Mutating the binding loops of a nanobody against FliW

The starting design was a 125-residue nanobody modelled with all three CDR loops against the flagellar assembly factor FliW from Eubacteriales. Every structure and ranking here came from computational prediction, and none was checked by experiment.

FliW sequence: MKLQTKNFGTIEFDSNKAIIFEEGIPGFNELKKYIIIEDEEEDSPFAYLQSIEDGGVSFIIISPFVLKQDYTIEIKDQYVAALGGGSSQDFSVFVIVTMIDKFEVATVNLVAPLIIQSETRKGMQVILENTNYTTRHNIVELLGQGGC

Starting nanobody: DVQLVESGGGLVQPGGSLRLSCAASGFKFSFYTMGWFRQAPGKEREFIGAINLLMPSVYYADSEQGRFTISRDNSKNTLYLQMNSLRPEDTAVYYCAKSKRRLSFKLPPEDFQYWGQGTLVTVSS

Here is the predicted structure of the unmutated complex.
């Protein structure tokens, strides 16, 4: 299938590989179907979660384990069930990046990761409990303190 | 250029343990899925398991029986395979492999595209 996007021009994608966020992503609850586009730079850790329902909507994402090796996550049973079940090896974790002006002030939302079940291709954004994580962790600071 | 060098193979008695290492260079090690495979004499290459940073844990082939553990040390660009309770049927050449894609979910075995030379493990009385 083909999609006209704001940031990547016309892209071609396999609709069977789309990721379904049945409840959407907060602020964009009506958009439920996404694909992941890798950054053009081979050594870049960033990717983009692109809506296939609205070509003008995408999110910058990164693995939190790239930024913080000891990043801790526990997926509650209710979320595992909503994503279609499975064991920990079936799930992938991303966090959303906010980049307003320049990379030196870019932040990442460690408290609200995106969790994707690779077999069912269902995703959801969850809010972690009982952590010191916030919605704005400076990426440069994380990389300086013990990123991968 | 991608370079993968396995080591740590050798002769071990049944019930013994070995830790294999795979030294990696030529790419951003932590960004890719890294896997272990083996090939016994006269058999096809068999997937053991893989690790990447998108998953909270390692994933193993459905046939894996819990005797093997995969880990990685990103500071040393090294992948490990800890093998316990070894049996004669574990005799094989063991290979590490790198995925082509960075941000892949659970990869089928055919999507690994770069291979080391292998290290021989012999389990014999």
């Amino acid at each position: 299938m083909k999609l006209q996007t704001k940031n990547f021009g016309t892209i071609e994608f396999d609709s069977n590989k789309a990721i379904i966020f049945e409840e959407g992503i907060p602020g964009f609850n009506e958009l439920k179907k996404y694909i992941i586009i890798e950054d053009e730079e081979e050594d870049s850790p960033f990717a983009y979660l692109q809506s296939i329902e609205d070509g003008g909507v995408s999110f910058i994402i990164i693995s939190p384990f790239v930024l913080k090796q000891d990043y801790t996550i526990e997926i509650k049973d209710q979320y595992v069930a909503a994503l279609g079940g499975g064991s920990s090896q079936d799930f992938s974790v991303f966090v959303i990046v906010t980049m307003i002006d320049k990379f030196e002030v870019a932040t990442v939302n460690l408290v609200a990761p995106l969790i994707i079940q690779s077999e069912t291709r269902k995703g959801m954004q969850v809010i972690l409990e009982n952590t010191n994580y916030t919605t704005r962790h400076n990426i440069v600071e994380l990389l300086g303190q013990g990123g991968c | 250029d991608v370079q993968l060098v396995e080591s740590g193979g050798g002769l071990v008695q049944p019930g013994g343990s070995l830790r294999l290492s795979c030294a990696a260079s030529g790419f951003k090690f932590s960004f890719y899925t890294m896997g272990w495979f083996r090939q016994a004499p006269g058999k096809e290459r068999e997937f053991i398991g893989a690790i990447n940073l998108l998953m909270p844990s390692v994933y193993y082939a459905d046939s894996e029986q819990g005797r093997f553990t995969i880990s990685r040390d990103n500071s040393k660009n090294t992948l490990y395979l800890q093998m316990n309770s070894l049996r004669p049927e574990d005799t094989a050449v063991y290979y590490c492999a790198k995925s082509k894609r960075r941000l892949s979910f659970k990869l089928p075995p055919e999507d690994f595209q770069y291979w080391g030379q292998g290290t021989l493990v012999t389990v014999s009385s």

Numbering is sequential along each chain, with no antibody scheme applied. CDR1 rested on FliW Asp43, Pro45 and Val66, while CDR2 met the target strand running from Ser92 to Phe94. CDR3 spanned FliW's acidic stretch around Glu38 and a hydrophobic patch including Ile19, Ile36 and Ile116. Each step was compared with the parent sequence, meaning the best design up to that point.

1. Mutating leucine 54 to proline and serine 57 to threonine in CDR2 ranked far lower. Leu54 had formed a backbone hydrogen bond with FliW Val93, and Ser57 had bonded to FliW Ser88. The variant could not be placed reliably. Proline has no amide hydrogen and restricts the backbone, so it may have disrupted the pairing.

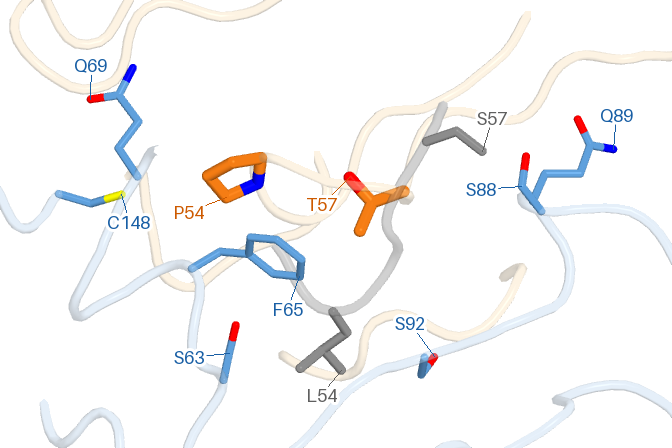
Leucine 54 to proline and serine 57 to threonine, overlaid on the parent pose near FliW Ser88 and Ser92, with old side chains gray, new ones orange and target residues blue. Each close-up shows one of several predicted models, with close polar atoms joined by dashes; only those that persist from model to model count as bonds in the text.

2. Proline 56 to threonine in CDR2, with lysine 106 to asparagine in CDR3, also ranked far lower. Pro56 had only grazed the target, whereas Lys106 had formed a salt bridge with FliW Asp90. No dependable pose emerged, and either a looser loop or the missing charge could have been responsible.

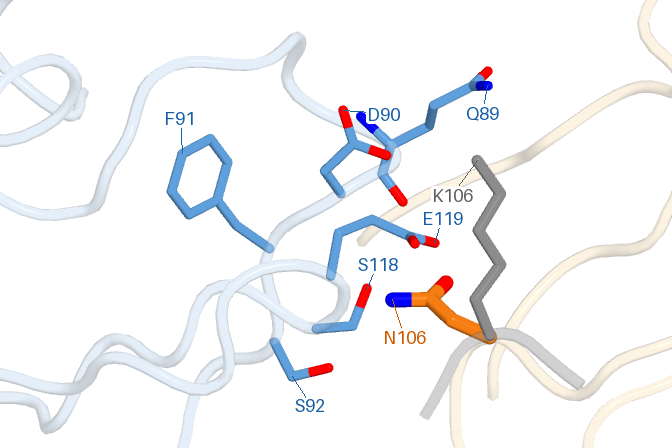
Lysine 106 to asparagine, overlaid on the parent pose near FliW Asp90 and Glu119.

3. Two CDR3 mutations, arginine 102 to phenylalanine and phenylalanine 105 to tyrosine, ranked much lower. Arg102 had paired with FliW Glu38 and bonded to the adjoining loop's backbone, while Phe105 had covered the hydrophobic patch. The new placement was uncertain, but removing charge from an acidic site and adding a hydroxyl to a greasy one were both plausible costs.

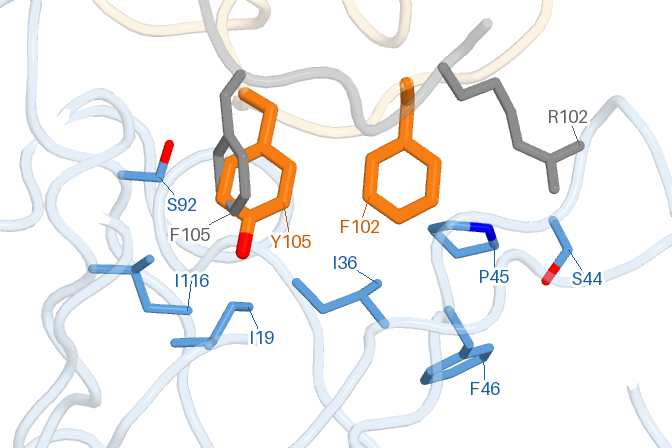
Arginine 102 to phenylalanine and phenylalanine 105 to tyrosine, with FliW Ile19, Ile36 and Pro45.

4. With proline 56 to tryptophan and phenylalanine 105 to isoleucine, the design ranked far lower. It gave up the ring lying against FliW Ile36, Phe94 and Ile116 and added bulk to CDR2. Without a trustworthy pose, the contacts could not explain the drop.

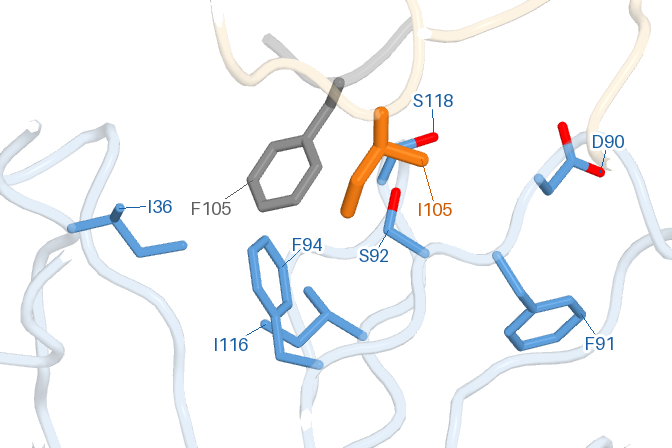
Phenylalanine 105 to isoleucine, overlaid on the parent pose near FliW Ile36, Phe94 and Ile116.

5. Phenylalanine 31 to methionine in CDR1, plus arginine 102 to lysine, ranked lower. Phe31 had leaned against FliW Asp43, Pro45 and Val66, and the new contacts were unresolved. Lysine kept the charge, but perhaps could not reproduce arginine's spread of hydrogen bonds.

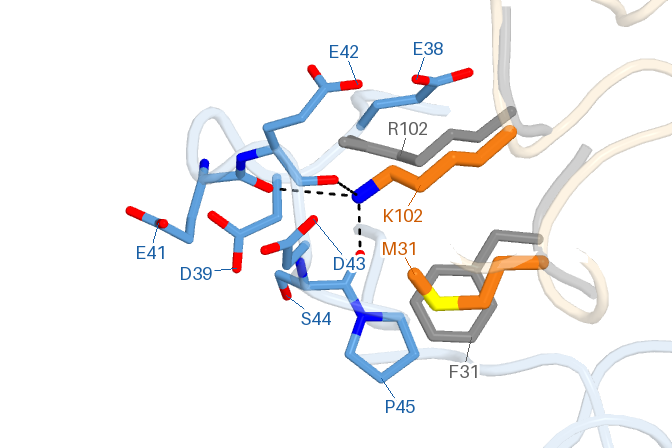
Phenylalanine 31 to methionine and arginine 102 to lysine, beside FliW Glu38, Asp43 and Pro45.

6. Changing leucine 53 to tyrosine and proline 56 to histidine ranked far lower. Leu53 had touched FliW Val66 while its backbone bonded to the target's Ser63. The prediction settled on no clear arrangement, possibly because the larger rings crowded CDR2.

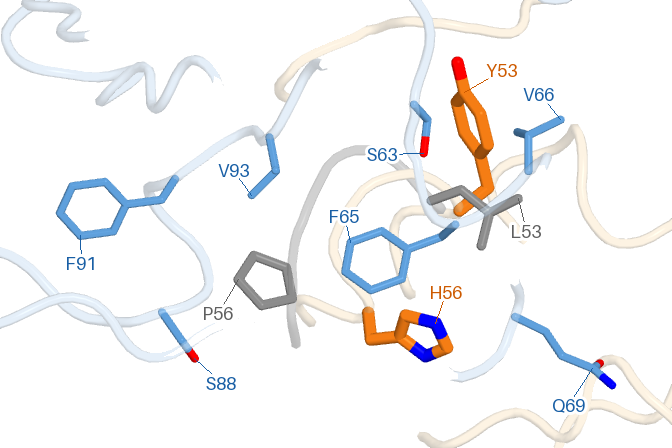
Leucine 53 to tyrosine and proline 56 to histidine, near FliW Ser63, Phe65 and Val66.

7. The variant carrying tyrosine 32 to glutamine in CDR1 and arginine 101 to asparagine in CDR3 ranked much lower. The original residues had merely brushed FliW Glu42 and Glu38, respectively, and the variant had no reliable pose. Such light contacts did not account for the result.

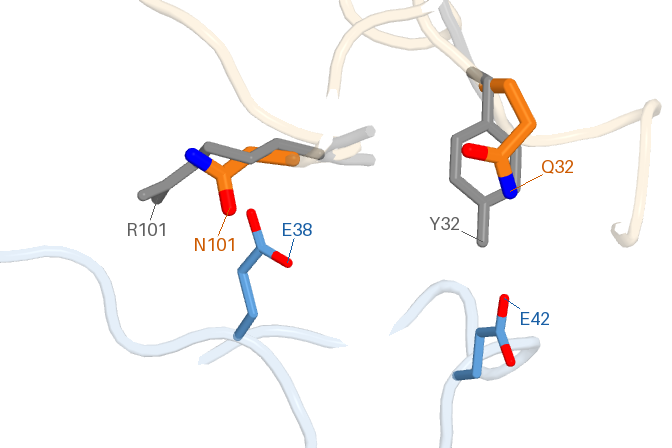
Tyrosine 32 to glutamine and arginine 101 to asparagine, with FliW Glu38 and Glu42.

8. Phenylalanine 31 to tyrosine and tyrosine 59 to phenylalanine together ranked lower. One added a hydroxyl to the ring against FliW Pro45 and Val66, and the other removed one from the CDR2 ring against FliW Gln89. The pose became uncertain, and either mutation could have mattered.

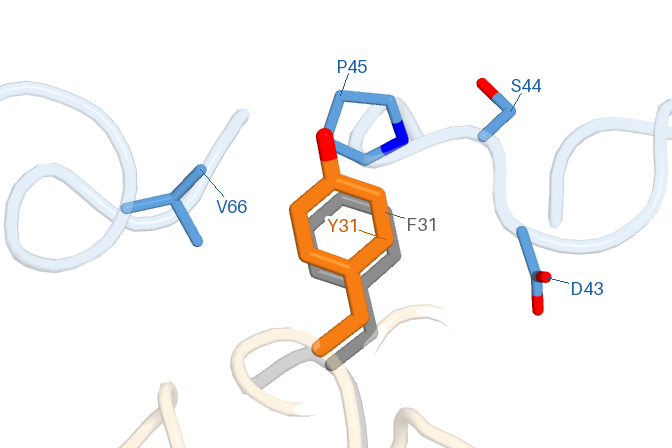
Phenylalanine 31 to tyrosine, beside FliW Asp43, Pro45 and Val66.

9. Proline 56 to leucine with arginine 101 to tyrosine ranked far lower. Neither original residue had made much target contact, and the variant found no convincing placement. Their contribution may have been to loop shape.

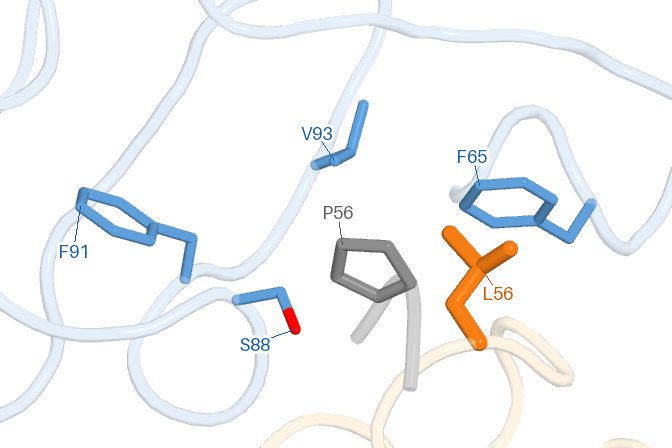
Proline 56 to leucine, overlaid on the parent pose near FliW Phe65, Ser88 and Phe91.

10. Mutating methionine 55 to glutamine and proline 56 to glycine ranked far lower as well. Both had sat loosely near FliW Phe91, and their replacements could not be located with confidence. Glycine may have made CDR2 too flexible. The starting design was still the parent sequence.

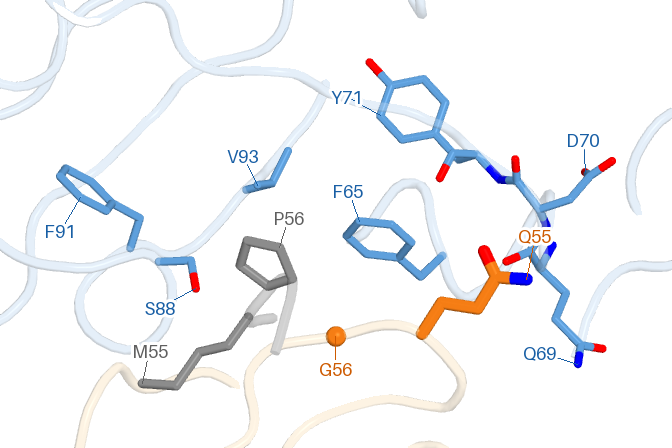
Methionine 55 to glutamine and proline 56 to glycine, overlaid on the parent pose near FliW Phe65 and Phe91.

11. Leucine 53 to isoleucine with methionine 55 to lysine ranked far higher and became the parent sequence. Ile53 kept the contacts with FliW Ser63 and Val66. Where Met55 had hardly engaged, Lys55 lay against FliW Gln89 and Phe91 and hydrogen bonded to the target's Ser92, Ser118 and Gln89 backbone. Its amine probably suited this cluster of oxygens, although the mutations were not separated. Elsewhere, nanobody Arg72 and Asn74 gained bonds to FliW Gln69, and nanobody Lys106 lost its salt bridge.

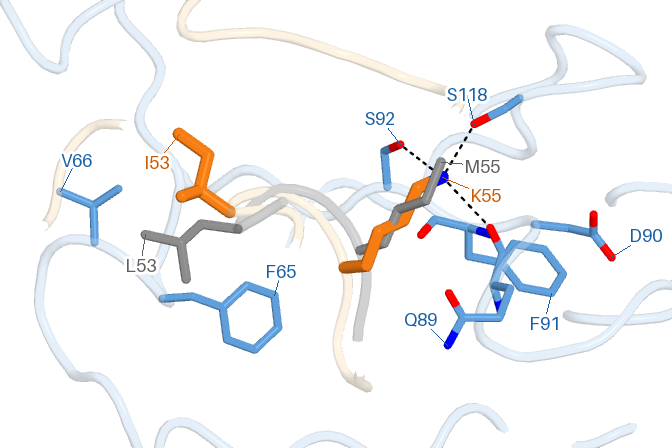
Leucine 53 to isoleucine and methionine 55 to lysine, with FliW Val66, Gln89, Ser92 and Ser118.

12. Serine 30 to arginine in CDR1, with lysine 106 to glutamate, ranked higher, and both were kept. Ser30 had only skimmed FliW Val66. Arg30 reached the backbone of FliW Val66, Leu143 and Gly147 and lay along the target's Leu143 and Gly146. Position 106 went from slight contact with FliW Glu119 to no stable contact, so arginine's reach seemed the likelier explanation.

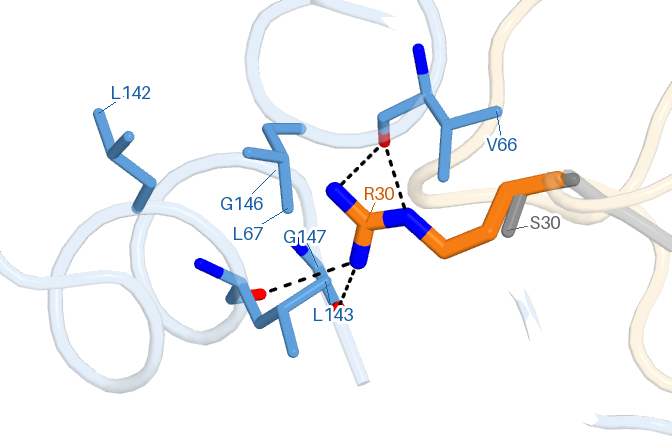
Serine 30 to arginine, near FliW Val66, Leu143 and Gly147.

13. The design ranked higher again with tyrosine 32 to asparagine and leucine 54 to isoleucine, which were carried forward. Tyr32 had by now been bonding to FliW Asp43, which Asn32 only grazed in this model. Ile54 preserved leucine's strand contacts. Nearby, nanobody Lys28, Arg30 and Phe31 gained contacts with FliW Asp43, Leu67 and Leu143, respectively, suggesting that CDR1 had settled differently.

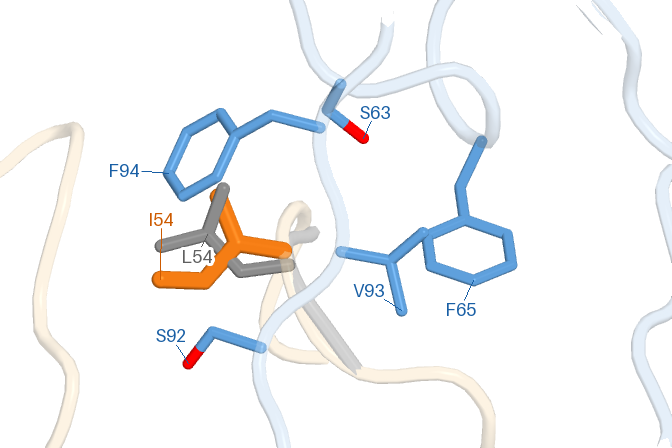
Leucine 54 to isoleucine, against FliW Ser92, Val93 and Phe94.

14. Leucine 103 to valine and phenylalanine 105 to leucine ranked higher and entered the parent sequence. Val103 retained contact with FliW Glu38 and Phe94, adding the target's Ile36 and a backbone bond to Glu38. Leu105 covered less of the hydrophobic patch, keeping FliW Ile19 and forming a backbone bond to FliW Ser118. Nanobody Glu106 gained a salt bridge with FliW Arg121. Smaller side chains may have let CDR3 sit closer.

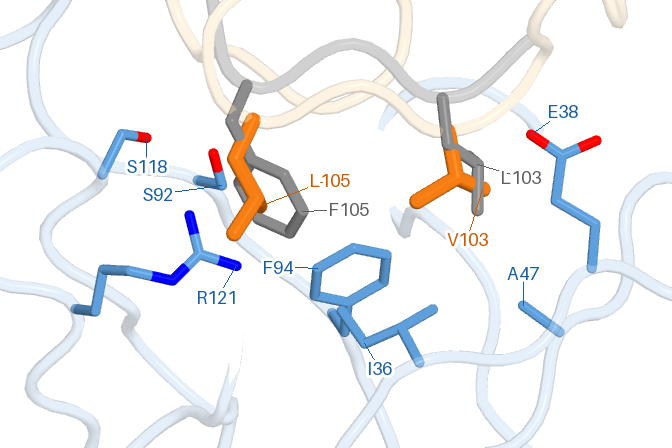
Leucine 103 to valine and phenylalanine 105 to leucine, with FliW Ile36, Glu38, Phe94 and Ser118.

15. Phenylalanine 31 to tyrosine with glutamate 106 to lysine ranked lower. Tyr31 held on to FliW Pro45 and Val66 but lost Leu143. Lys106 exchanged salt bridges with FliW Lys17 and Arg121 for one with Glu119, and nanobody Lys55 lost some packing. The added hydroxyl, the reversed charge or both may have fitted less well.

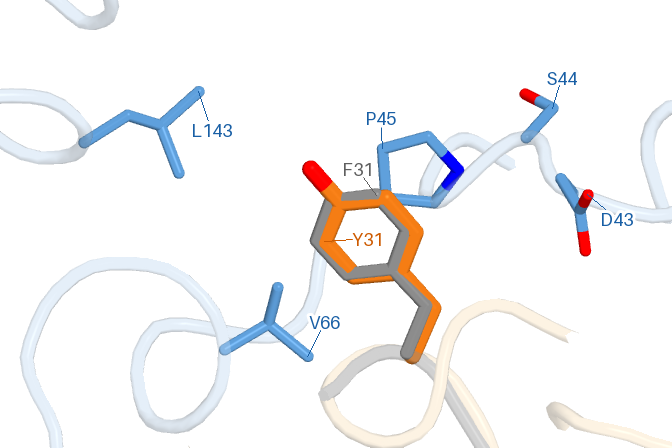
Phenylalanine 31 to tyrosine, near FliW Pro45, Val66 and Leu143.

16. Pairing phenylalanine 31 to tyrosine with proline 56 to glycine ranked far lower. In the parent sequence, Pro56 had nestled against FliW Phe65 and Ser88, but this variant had no dependable pose. The steeper fall than in step 15, which shared Tyr31, suggested that proline's rigidity or packing mattered.

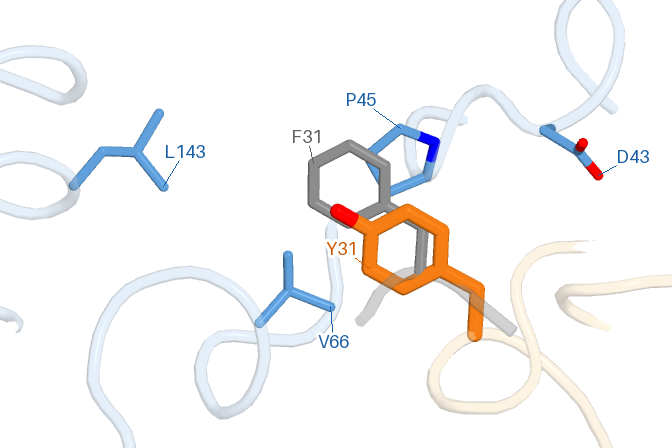
Phenylalanine 31 to tyrosine, with FliW Asp43, Pro45, Val66 and Leu143.

17. Reverting arginine 30 to serine and isoleucine 54 to leucine ranked much lower. Ser30 lost the hydrogen bonds to the backbone of FliW Val66, Leu67 and Leu143, while Leu54 made the same strand contacts as Ile54. That pointed toward the missing arginine, without excluding a cost at position 54.

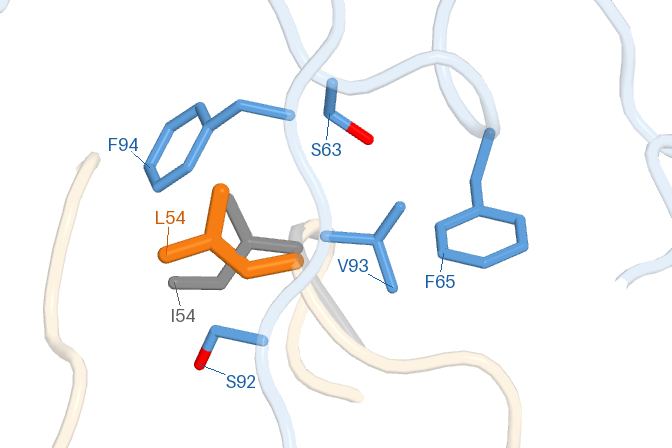
Isoleucine 54 to leucine, beside FliW Ser92, Val93 and Phe94.

18. Isoleucine 54 to leucine with lysine 55 to phenylalanine ranked far lower. Leu54 kept its backbone bond but lost contact with FliW Ser92. Phe55 lay across FliW Gln89 through Ser92 with none of lysine's hydrogen bonds, and nanobody Arg30 lost its hold on FliW Leu67 and Leu143. Packing alone seemed a poor substitute at position 55, though Leu54 may have contributed.

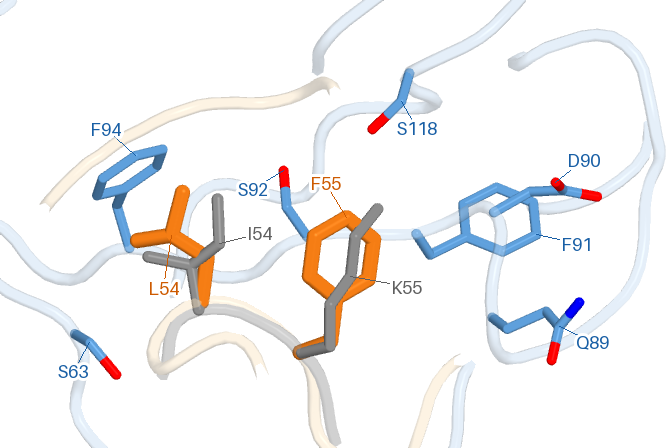
Isoleucine 54 to leucine and lysine 55 to phenylalanine, with FliW Gln89, Phe91, Ser92 and Phe94.

The best design was the one from step 14, which ranked far higher than the start and had a confidently predicted interface. It carried Arg30, Asn32, Ile53, Ile54, Lys55, Val103, Leu105 and Glu106.

Final nanobody: DVQLVESGGGLVQPGGSLRLSCAASGFKFRFNTMGWFRQAPGKEREFIGAINIIKPSVYYADSEQGRFTISRDNSKNTLYLQMNSLRPEDTAVYYCAKSKRRVSLELPPEDFQYWGQGTLVTVSS

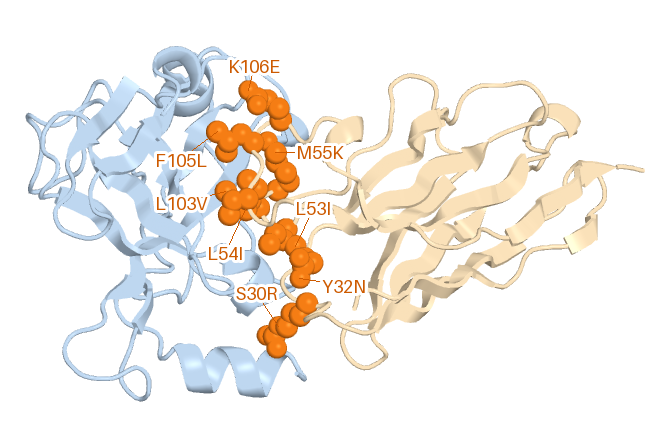
The final complex, with FliW pale blue, the nanobody pale orange and side chains that differ from the start as orange spheres.

Because mutations came in pairs, preferences at single positions remained inferences. The predictions favored long, positively charged hydrogen bond donors on the nanobody: Arg30 for the backbone around FliW Val66 and Leu143, Lys55 for FliW Gln89, Ser92 and Ser118, and Arg102 for the acidic stretch at FliW Glu38. Between these they favored hydrophobic side chains, with Phe31 and Ile53 against FliW Val66, Ile54 paired with the target's Val93 strand, and compact Val103 and Leu105 over FliW Ile36 and Ile19. In the final model, nanobody Glu106 complemented FliW Lys17 and Arg121, and nanobody Asn32 bonded to FliW Asp43.

The predictions argued against replacing the nanobody's Pro56, Arg101 or Arg102, since every variant that did so ranked lower, even where the original contact looked slight. They also disfavored designs with proline at position 54, tyrosine or methionine at 31, aromatic rings at 53 or 55, or tyrosine or isoleucine at 105.